# Editing a nanobody against a plant glutaredoxin domain

The surface covered by this nanobody spanned a helix at the target's N-terminus, exposed β-strand residues and parts of several other helices. It mixed hydrophobic side chains with glutamines, charged groups and accessible backbone. The target was a glutaredoxin domain-containing protein from the malvids.

Target sequence: MEKISKLLEDKPVVIFSMTSCCMSHTIKSLISGYGANPTVYELDEMSNGSEIERALVELGCNPTVPAVFIGQQLIGGANQLMSLQVRNQLGSVLRRAGAIWI

Starting nanobody: QVQLQESGGGLVQAGGSLRLSCAASRSISGIHYMNWYRQPPGMQRELVATINQVGFTNYADSVKGRFTISRDRARNTVYLQMNSLKPEDTGVYYCNAEDGPYAIDDVESYWGQGTQVTVSS

The predicted pose of the binder on its target:
Amino acid sequence: MEKISKLLEDKPVVIFSMTSCCMSHTIKSLISGYGANPTVYELDEMSNGSEIERALVELGCNPTVPAVFIGQQLIGGANQLMSLQVRNQLGSVLRRAGAIWI
Amino acid sequence: QVQLQESGGGLVQAGGSLRLSCAASRSISGIHYMNWYRQPPGMQRELVATINQVGFTNYADSVKGRFTISRDRARNTVYLQMNSLKPEDTGVYYCNAEDGPYAIDDVESYWGQGTQVTVSS
């Protein structure tokens, strides 16, 4: 968990992904469309990627990636993020986290 | 559903220490926030400390530097280490779990029964 908390520090939006994950690009584009600047970590390109994967599984991520954090809290994967978008809640979540202003 | 049970309260002299425990009935690793609240005599319940699912903590100004919230994921237990206790720290301390991001309507909130902390001068 300490590895995840360090990666989230001072970053309003963080996406854990793998280079093979097509949904991560869609999620990044959606969040960027609100004016946010998401930080993406490609776990398969990181030396400690397996350790981070195990931590995400412990948090309940299934599938393990994409895993989206906004305001240092786990939103979930693609389904949870899309649910917020459909309910018109994603903008307010991003704003509360300081990822966007307006 | 999460059932929470506090323990570790009691009577302590000013300047002393107590460690409160909050045992959860299931895994707390995925729970977004675990919180400690307190209710002083004749006052409203107030937030004391919070720890999120990845370990970020926050504290009320009145307890910063004296209290530490922590979590043992393997034991499904959250702790409040209370040092340099003052009479104004007296009250019923409640463990609280909030399962869901703050900005959505689906936030589930669960409370323990409370444990009494009394700090004598």

Residues are numbered sequentially along each chain, not by an antibody scheme. All structures and effects on binding were computed from predictions of the interface, not measured. Each variant was made from, and compared with, the best design up to that point, called the parent sequence.

## D105L

Carrying D105L, the binder was predicted to bind about as well as the parent sequence, which was retained. Asp105 in CDR3 only grazed the target's Gln89, and leucine found no lasting partner. Despite small gains elsewhere, the hydrophobic side chain seemed to offer nothing here.

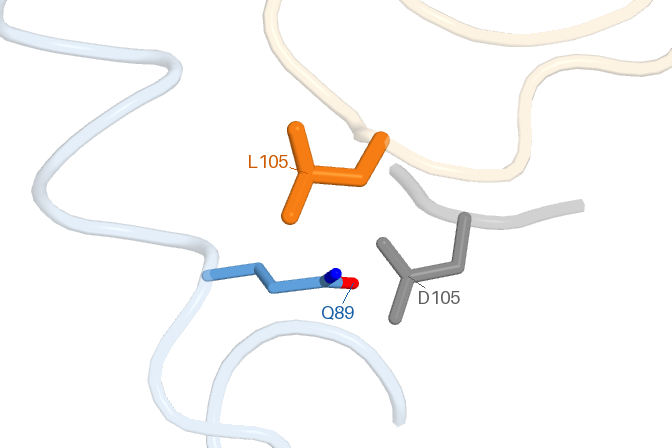
D105L near Gln89, with the old side chain in gray, the new one in orange and target residues in blue. In every panel, a dashed line is a polar contact in that particular model; the text counts only contacts that most of the models share.

## V54I

Given V54I, the variant was expected to fall short of the parent sequence in binding. Val54 in CDR2 sat against the target's Ile4 and Phe69, whereas the isoleucine variant could not be placed reliably. This hydrophobic site may lack room for an extra carbon.

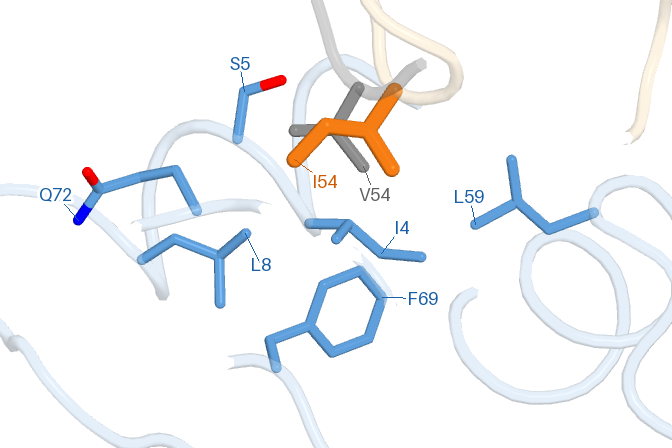
V54I among target residues including Ile4, Leu8 and Phe69.

## A103G

Introduced into the parent sequence, A103G produced a predicted gain in binding and was kept. Ala103 in CDR3 brushed the target's Gln89, Val93 and Arg96, while glycine merely brushed Arg96. These contacts do not explain the gain, though glycine's flexibility may have helped the loop settle.

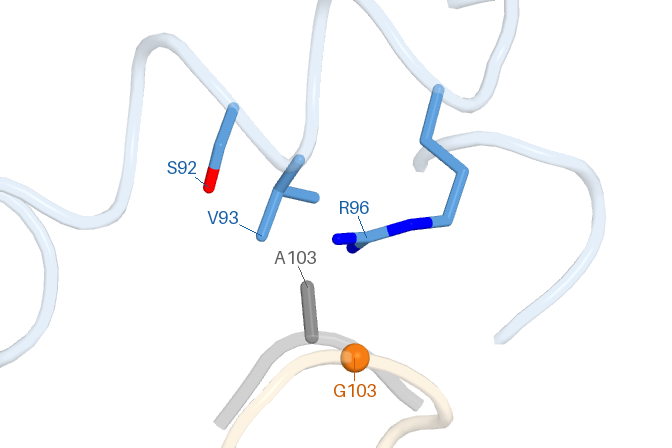
A103G beside the target's Ser92, Val93 and Arg96.

## Y33L + Y102M

With Y33L + Y102M, predicted binding was weaker than in the parent sequence. Tyr33 in CDR1 had hydrogen-bonded to the target's Gln73, which leucine's side chain cannot do. Met102 in CDR3 preserved the tyrosine's backbone bond to Gln73. CDR3 gained contacts, but others with the target's Glu58 and Leu59 disappeared. The missing Tyr33 bond is a plausible cause, although neither edit was tested alone.

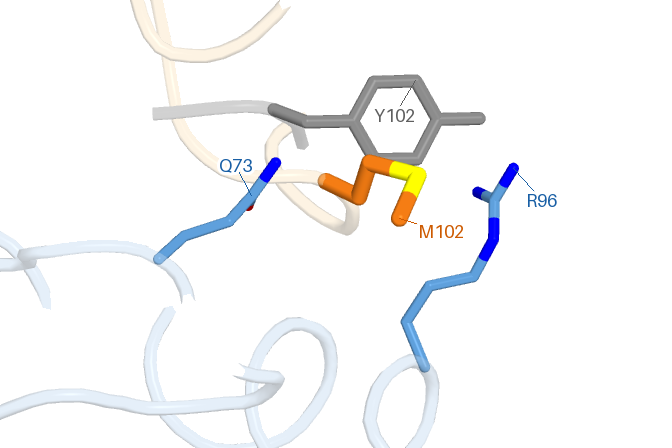
Y102M beside the target's Gln73 and Arg96.

## P101T

Given P101T, the variant was expected to bind far less well than the parent sequence. Pro101 in CDR3 rested against the target's Gln73 and Ile75, and with threonine no dependable binding arrangement emerged. Proline's ring probably both supplied a contact surface and held the loop in shape.

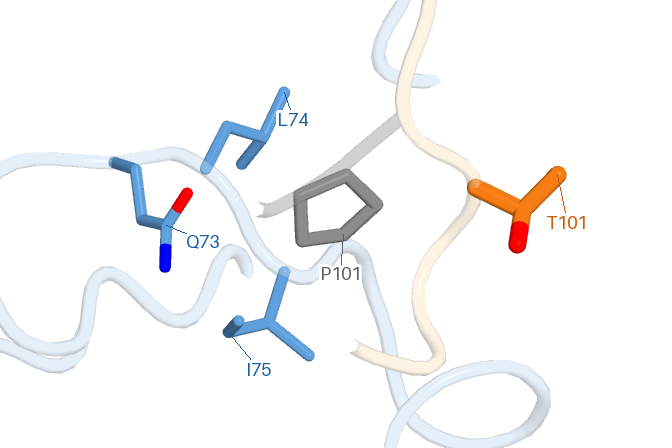
P101T, laid onto the earlier design's pose, with the target's Gln73, Leu74 and Ile75.

## S29N + I104F

Together, S29N + I104F produced a predicted gain in binding, and both were carried forward. In CDR3, Ile104 had only skimmed the target's Arg96 in the parent sequence, whereas phenylalanine lay against Ile75, Leu84 and Val93. In CDR1, Asn29 gave up serine's hydrogen bond to the target's Glu58.

The binder's Gln53 also switched its hydrogen bond from the target's Leu74 backbone to that of Leu59, and Asp106 lost a salt bridge to the target's Arg87. Hydrophobic burial may have outweighed the losses, but the edits' contributions cannot be separated.

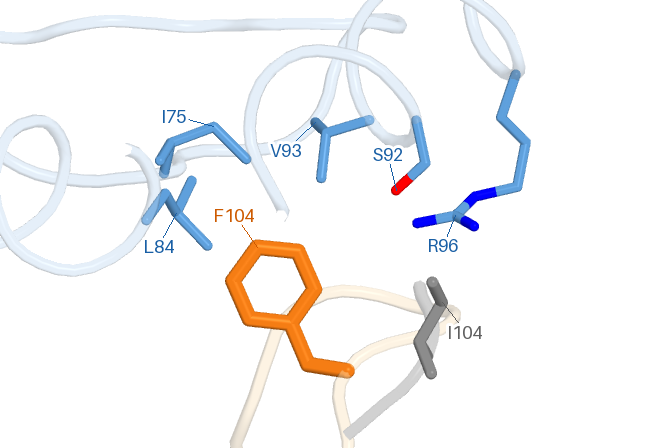
I104F among target residues including Ile75, Leu84 and Val93.

## F104R

Carrying F104R, the binder was greatly impaired in predicted binding relative to the parent sequence. Phenylalanine's hydrophobic contacts gave way to a complex that could not be modelled with confidence. A long, positive side chain probably suited neither that nonpolar patch nor the target's nearby Arg87 and Arg96.

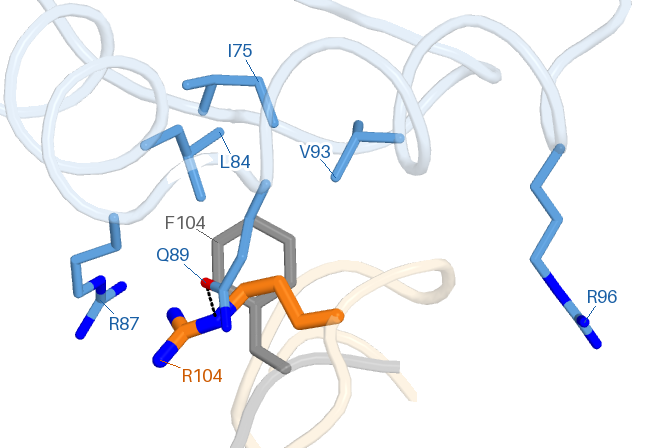
F104R with target residues including Leu84, Arg87 and Arg96.

## G30Q

Given G30Q, the variant was expected to surpass the parent sequence in binding, and it became the new parent. Gly30 in CDR1 hardly reached the target's Glu58 and Leu59. Glutamine lay along Leu59 and Gly60, apparently extending the interface with a side chain that also tolerates water.

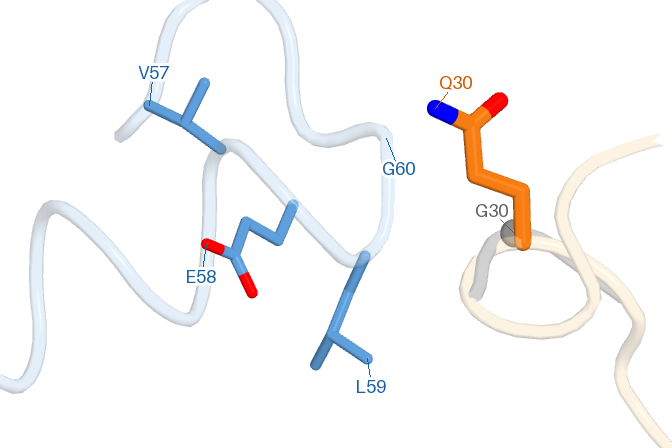
G30Q beside the target's Glu58, Leu59 and Gly60.

## F104T

Introduced into the parent sequence, F104T improved predicted binding and was kept. Of phenylalanine's target partners, threonine retained only Leu84. However, the binder's Asp105 now hydrogen-bonded to the target's Gln89, and Asp106 regained its salt bridge with Arg87. The smaller residue may have let these polar neighbors approach, more than repaying the lost hydrophobic contact.

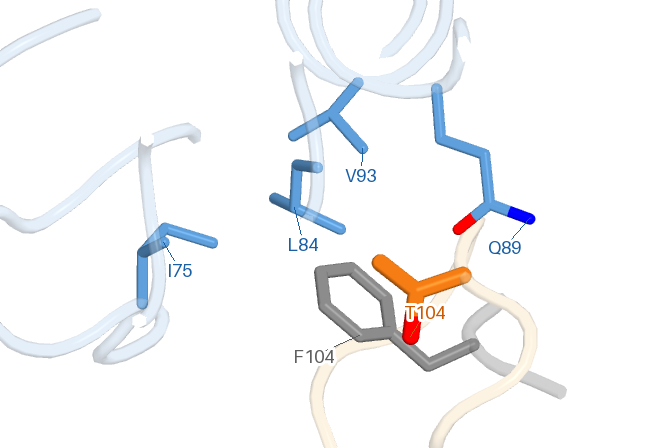
F104T with the target's Ile75, Leu84, Gln89 and Val93.

## D105N

Carrying D105N, the binder was weaker than the parent sequence in predicted binding. Asp105 had nestled against the target's Gln89, bonding through both backbone and side chain, while asparagine kept only the side-chain bond. Leucine had been tolerated when this position was scarcely engaged, so aspartate seemed to matter only once the loop brought it into place.

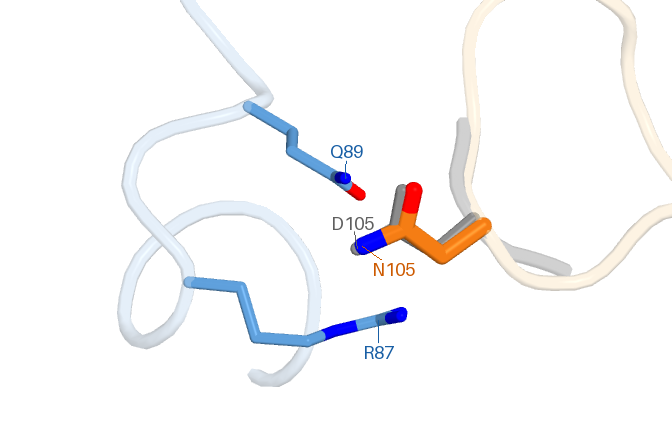
D105N near the target's Arg87 and Gln89.

## V54A + D106E

Given V54A + D106E, the variant was expected to fall far short of the parent sequence in binding. The binder's Val54 had contacted the target's Ile4, Ser5 and Phe69, and Asp106 had paired with Arg87. The variant had no trustworthy modelled position. Alanine may have left a cavity, or the longer glutamate may have misplaced its charge; either or both could be responsible.

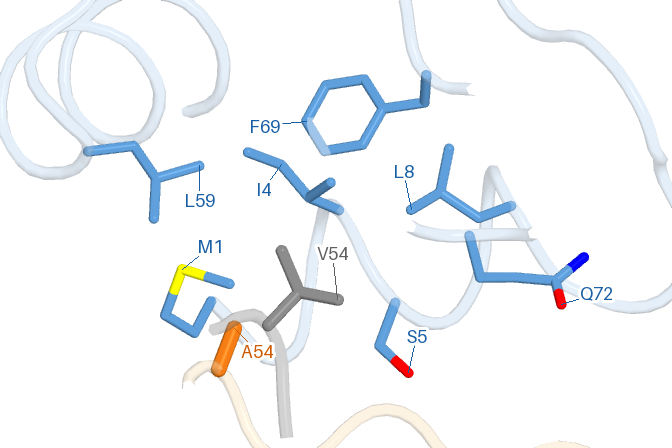
V54A among target residues including Ile4, Ser5 and Phe69.

## T104G

Introduced into the parent sequence, T104G produced a large predicted loss in binding. Threonine's contact with the target's Leu84 vanished, and glycine made no stable replacement. Farther away, the binder's His32 lost its hydrogen bond to the target's Leu74 backbone. Some side chain seemed necessary here, perhaps to steady a loop that already had glycine next door.

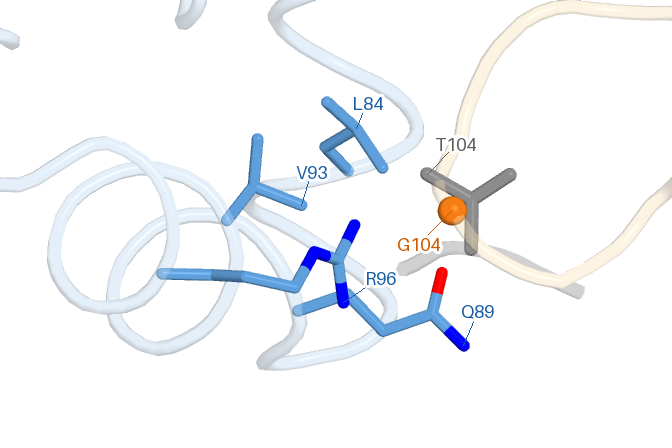
T104G with the target's Leu84, Gln89, Val93 and Arg96.

## G103H

Carrying G103H, the binder was predicted to bind less well than the parent sequence. Histidine leaned against the target's Arg96, which glycine had only grazed, but the binder's Pro101 lost contact with the target's Gln73. As with alanine, a side chain here may have hindered the loop's fit.

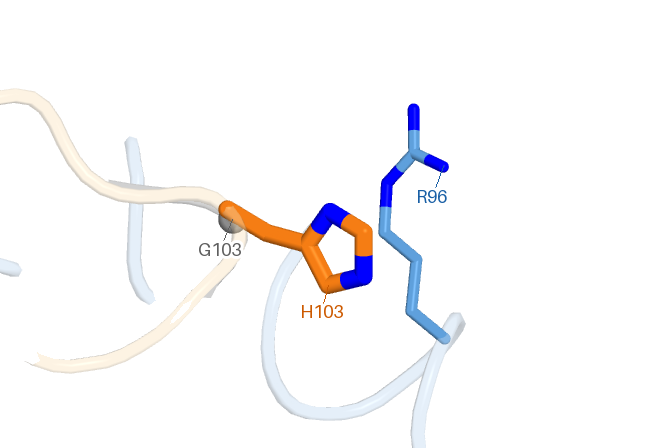
G103H beside the target's Arg96.

## Q53V

Given Q53V, the variant was expected to bind much more weakly than the parent sequence. Gln53 in CDR2 touched the target's Leu59 and Leu74 and hydrogen-bonded to the Leu59 backbone. Valine kept only nonpolar contact with Leu59, and the binder's Val54 and Pro101 lost contacts too. The site apparently needed glutamine's reach and polar tip.

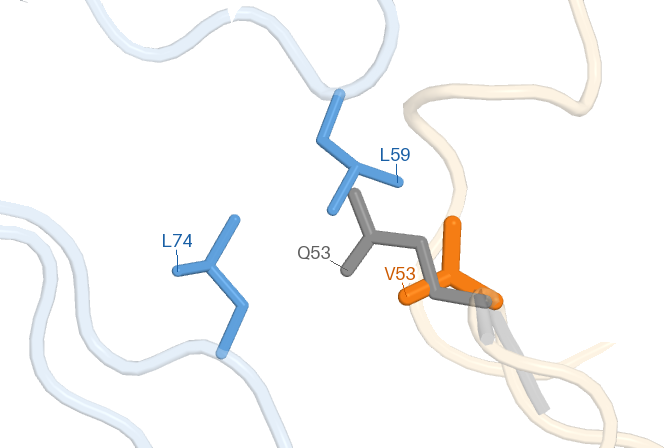
Q53V with the target's Leu59 and Leu74.

## N29Y + P101R

Introduced together, N29Y + P101R produced a large predicted loss in binding against the parent sequence. Tyr29 in the binder met the target's Met1 and Glu58, improving on asparagine's glancing contacts, but Arg101 abandoned proline's hold on Gln73 and Ile75. New bonds formed to the target's Glu58, while the binder's His32 lost its bond to Leu74. The earlier P101T result makes proline's removal the likelier cause, though N29Y was not isolated.

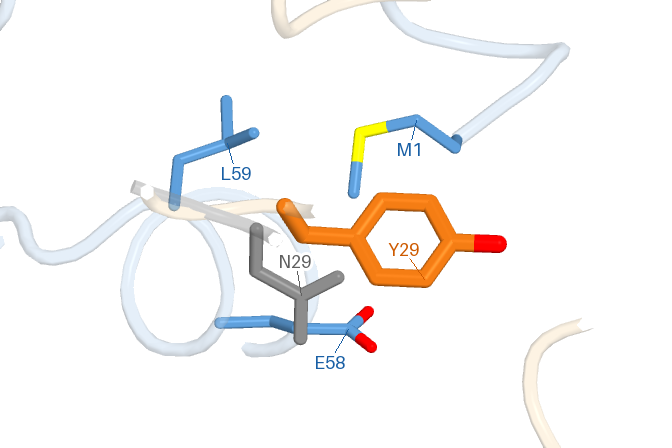
N29Y near the target's Met1, Glu58 and Leu59.

## Q30N

Carrying Q30N, the binder was impaired in predicted binding relative to the parent sequence. Asparagine has the same amide as glutamine but is a carbon shorter, and it only skimmed the target's Leu59 and Gly60. Together with the glycine result, this suggested that length mattered here.

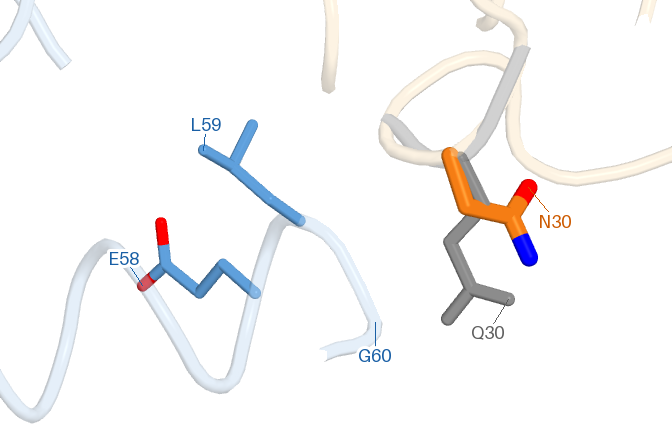
Q30N beside the target's Glu58, Leu59 and Gly60.

## H32M

Given H32M, the variant was expected to fall far below the parent sequence in binding. His32 in CDR1 hydrogen-bonded to the target's Leu74 backbone, whereas methionine just brushed Gln73. The binder's Pro101 also lost its contacts with Gln73 and Ile75, suggesting that histidine's polar ring helped position the surrounding interface.

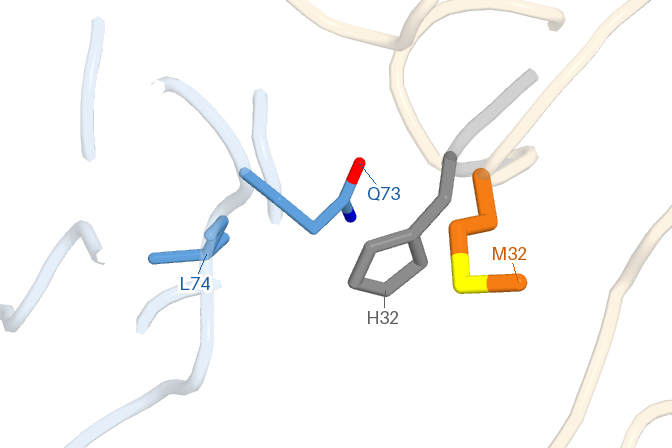
H32M beside the target's Gln73 and Leu74.

## What the predictions favor

The best design combined S29N, G30Q, A103G and I104T, the last reached by way of phenylalanine. It was predicted to bind far better than the starting nanobody, with a confidently modelled interface.

Final nanobody: QVQLQESGGGLVQAGGSLRLSCAASRSINQIHYMNWYRQPPGMQRELVATINQVGFTNYADSVKGRFTISRDRARNTVYLQMNSLKPEDTGVYYCNAEDGPYGTDDVESYWGQGTQVTVSS

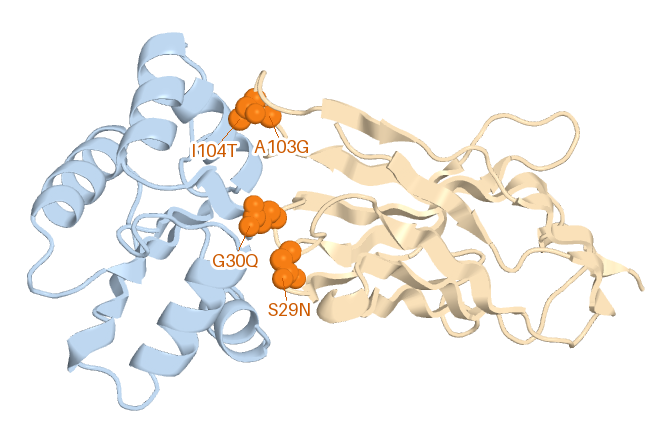
The final complex, with the target in pale blue, the binder in pale orange and side chains that differ from the start as orange spheres.

Along the target's Gln72 to Ile75 stretch, the predictions favor hydrogen-bonding side chains at the binder's His32, Tyr33 and Asn52, with rigid Pro101 alongside. The target's N-terminal helix was covered by hydrophobic Val54 and Phe56, although Phe56, like Asn52, was never varied. Around the target's Leu59, long polar glutamines were preferred at binder positions 30 and 53.

In CDR3, the predictions favor glycine at 103, a compact threonine at 104 against the target's Leu84, and aspartates at 105 and 106 facing Gln89 and Arg87. They argue against replacing Pro101, enlarging Val54, making His32 or Gln53 nonpolar, and putting arginine or glycine at 104. Extra contact at one position was not enough when its neighbors lost their fit.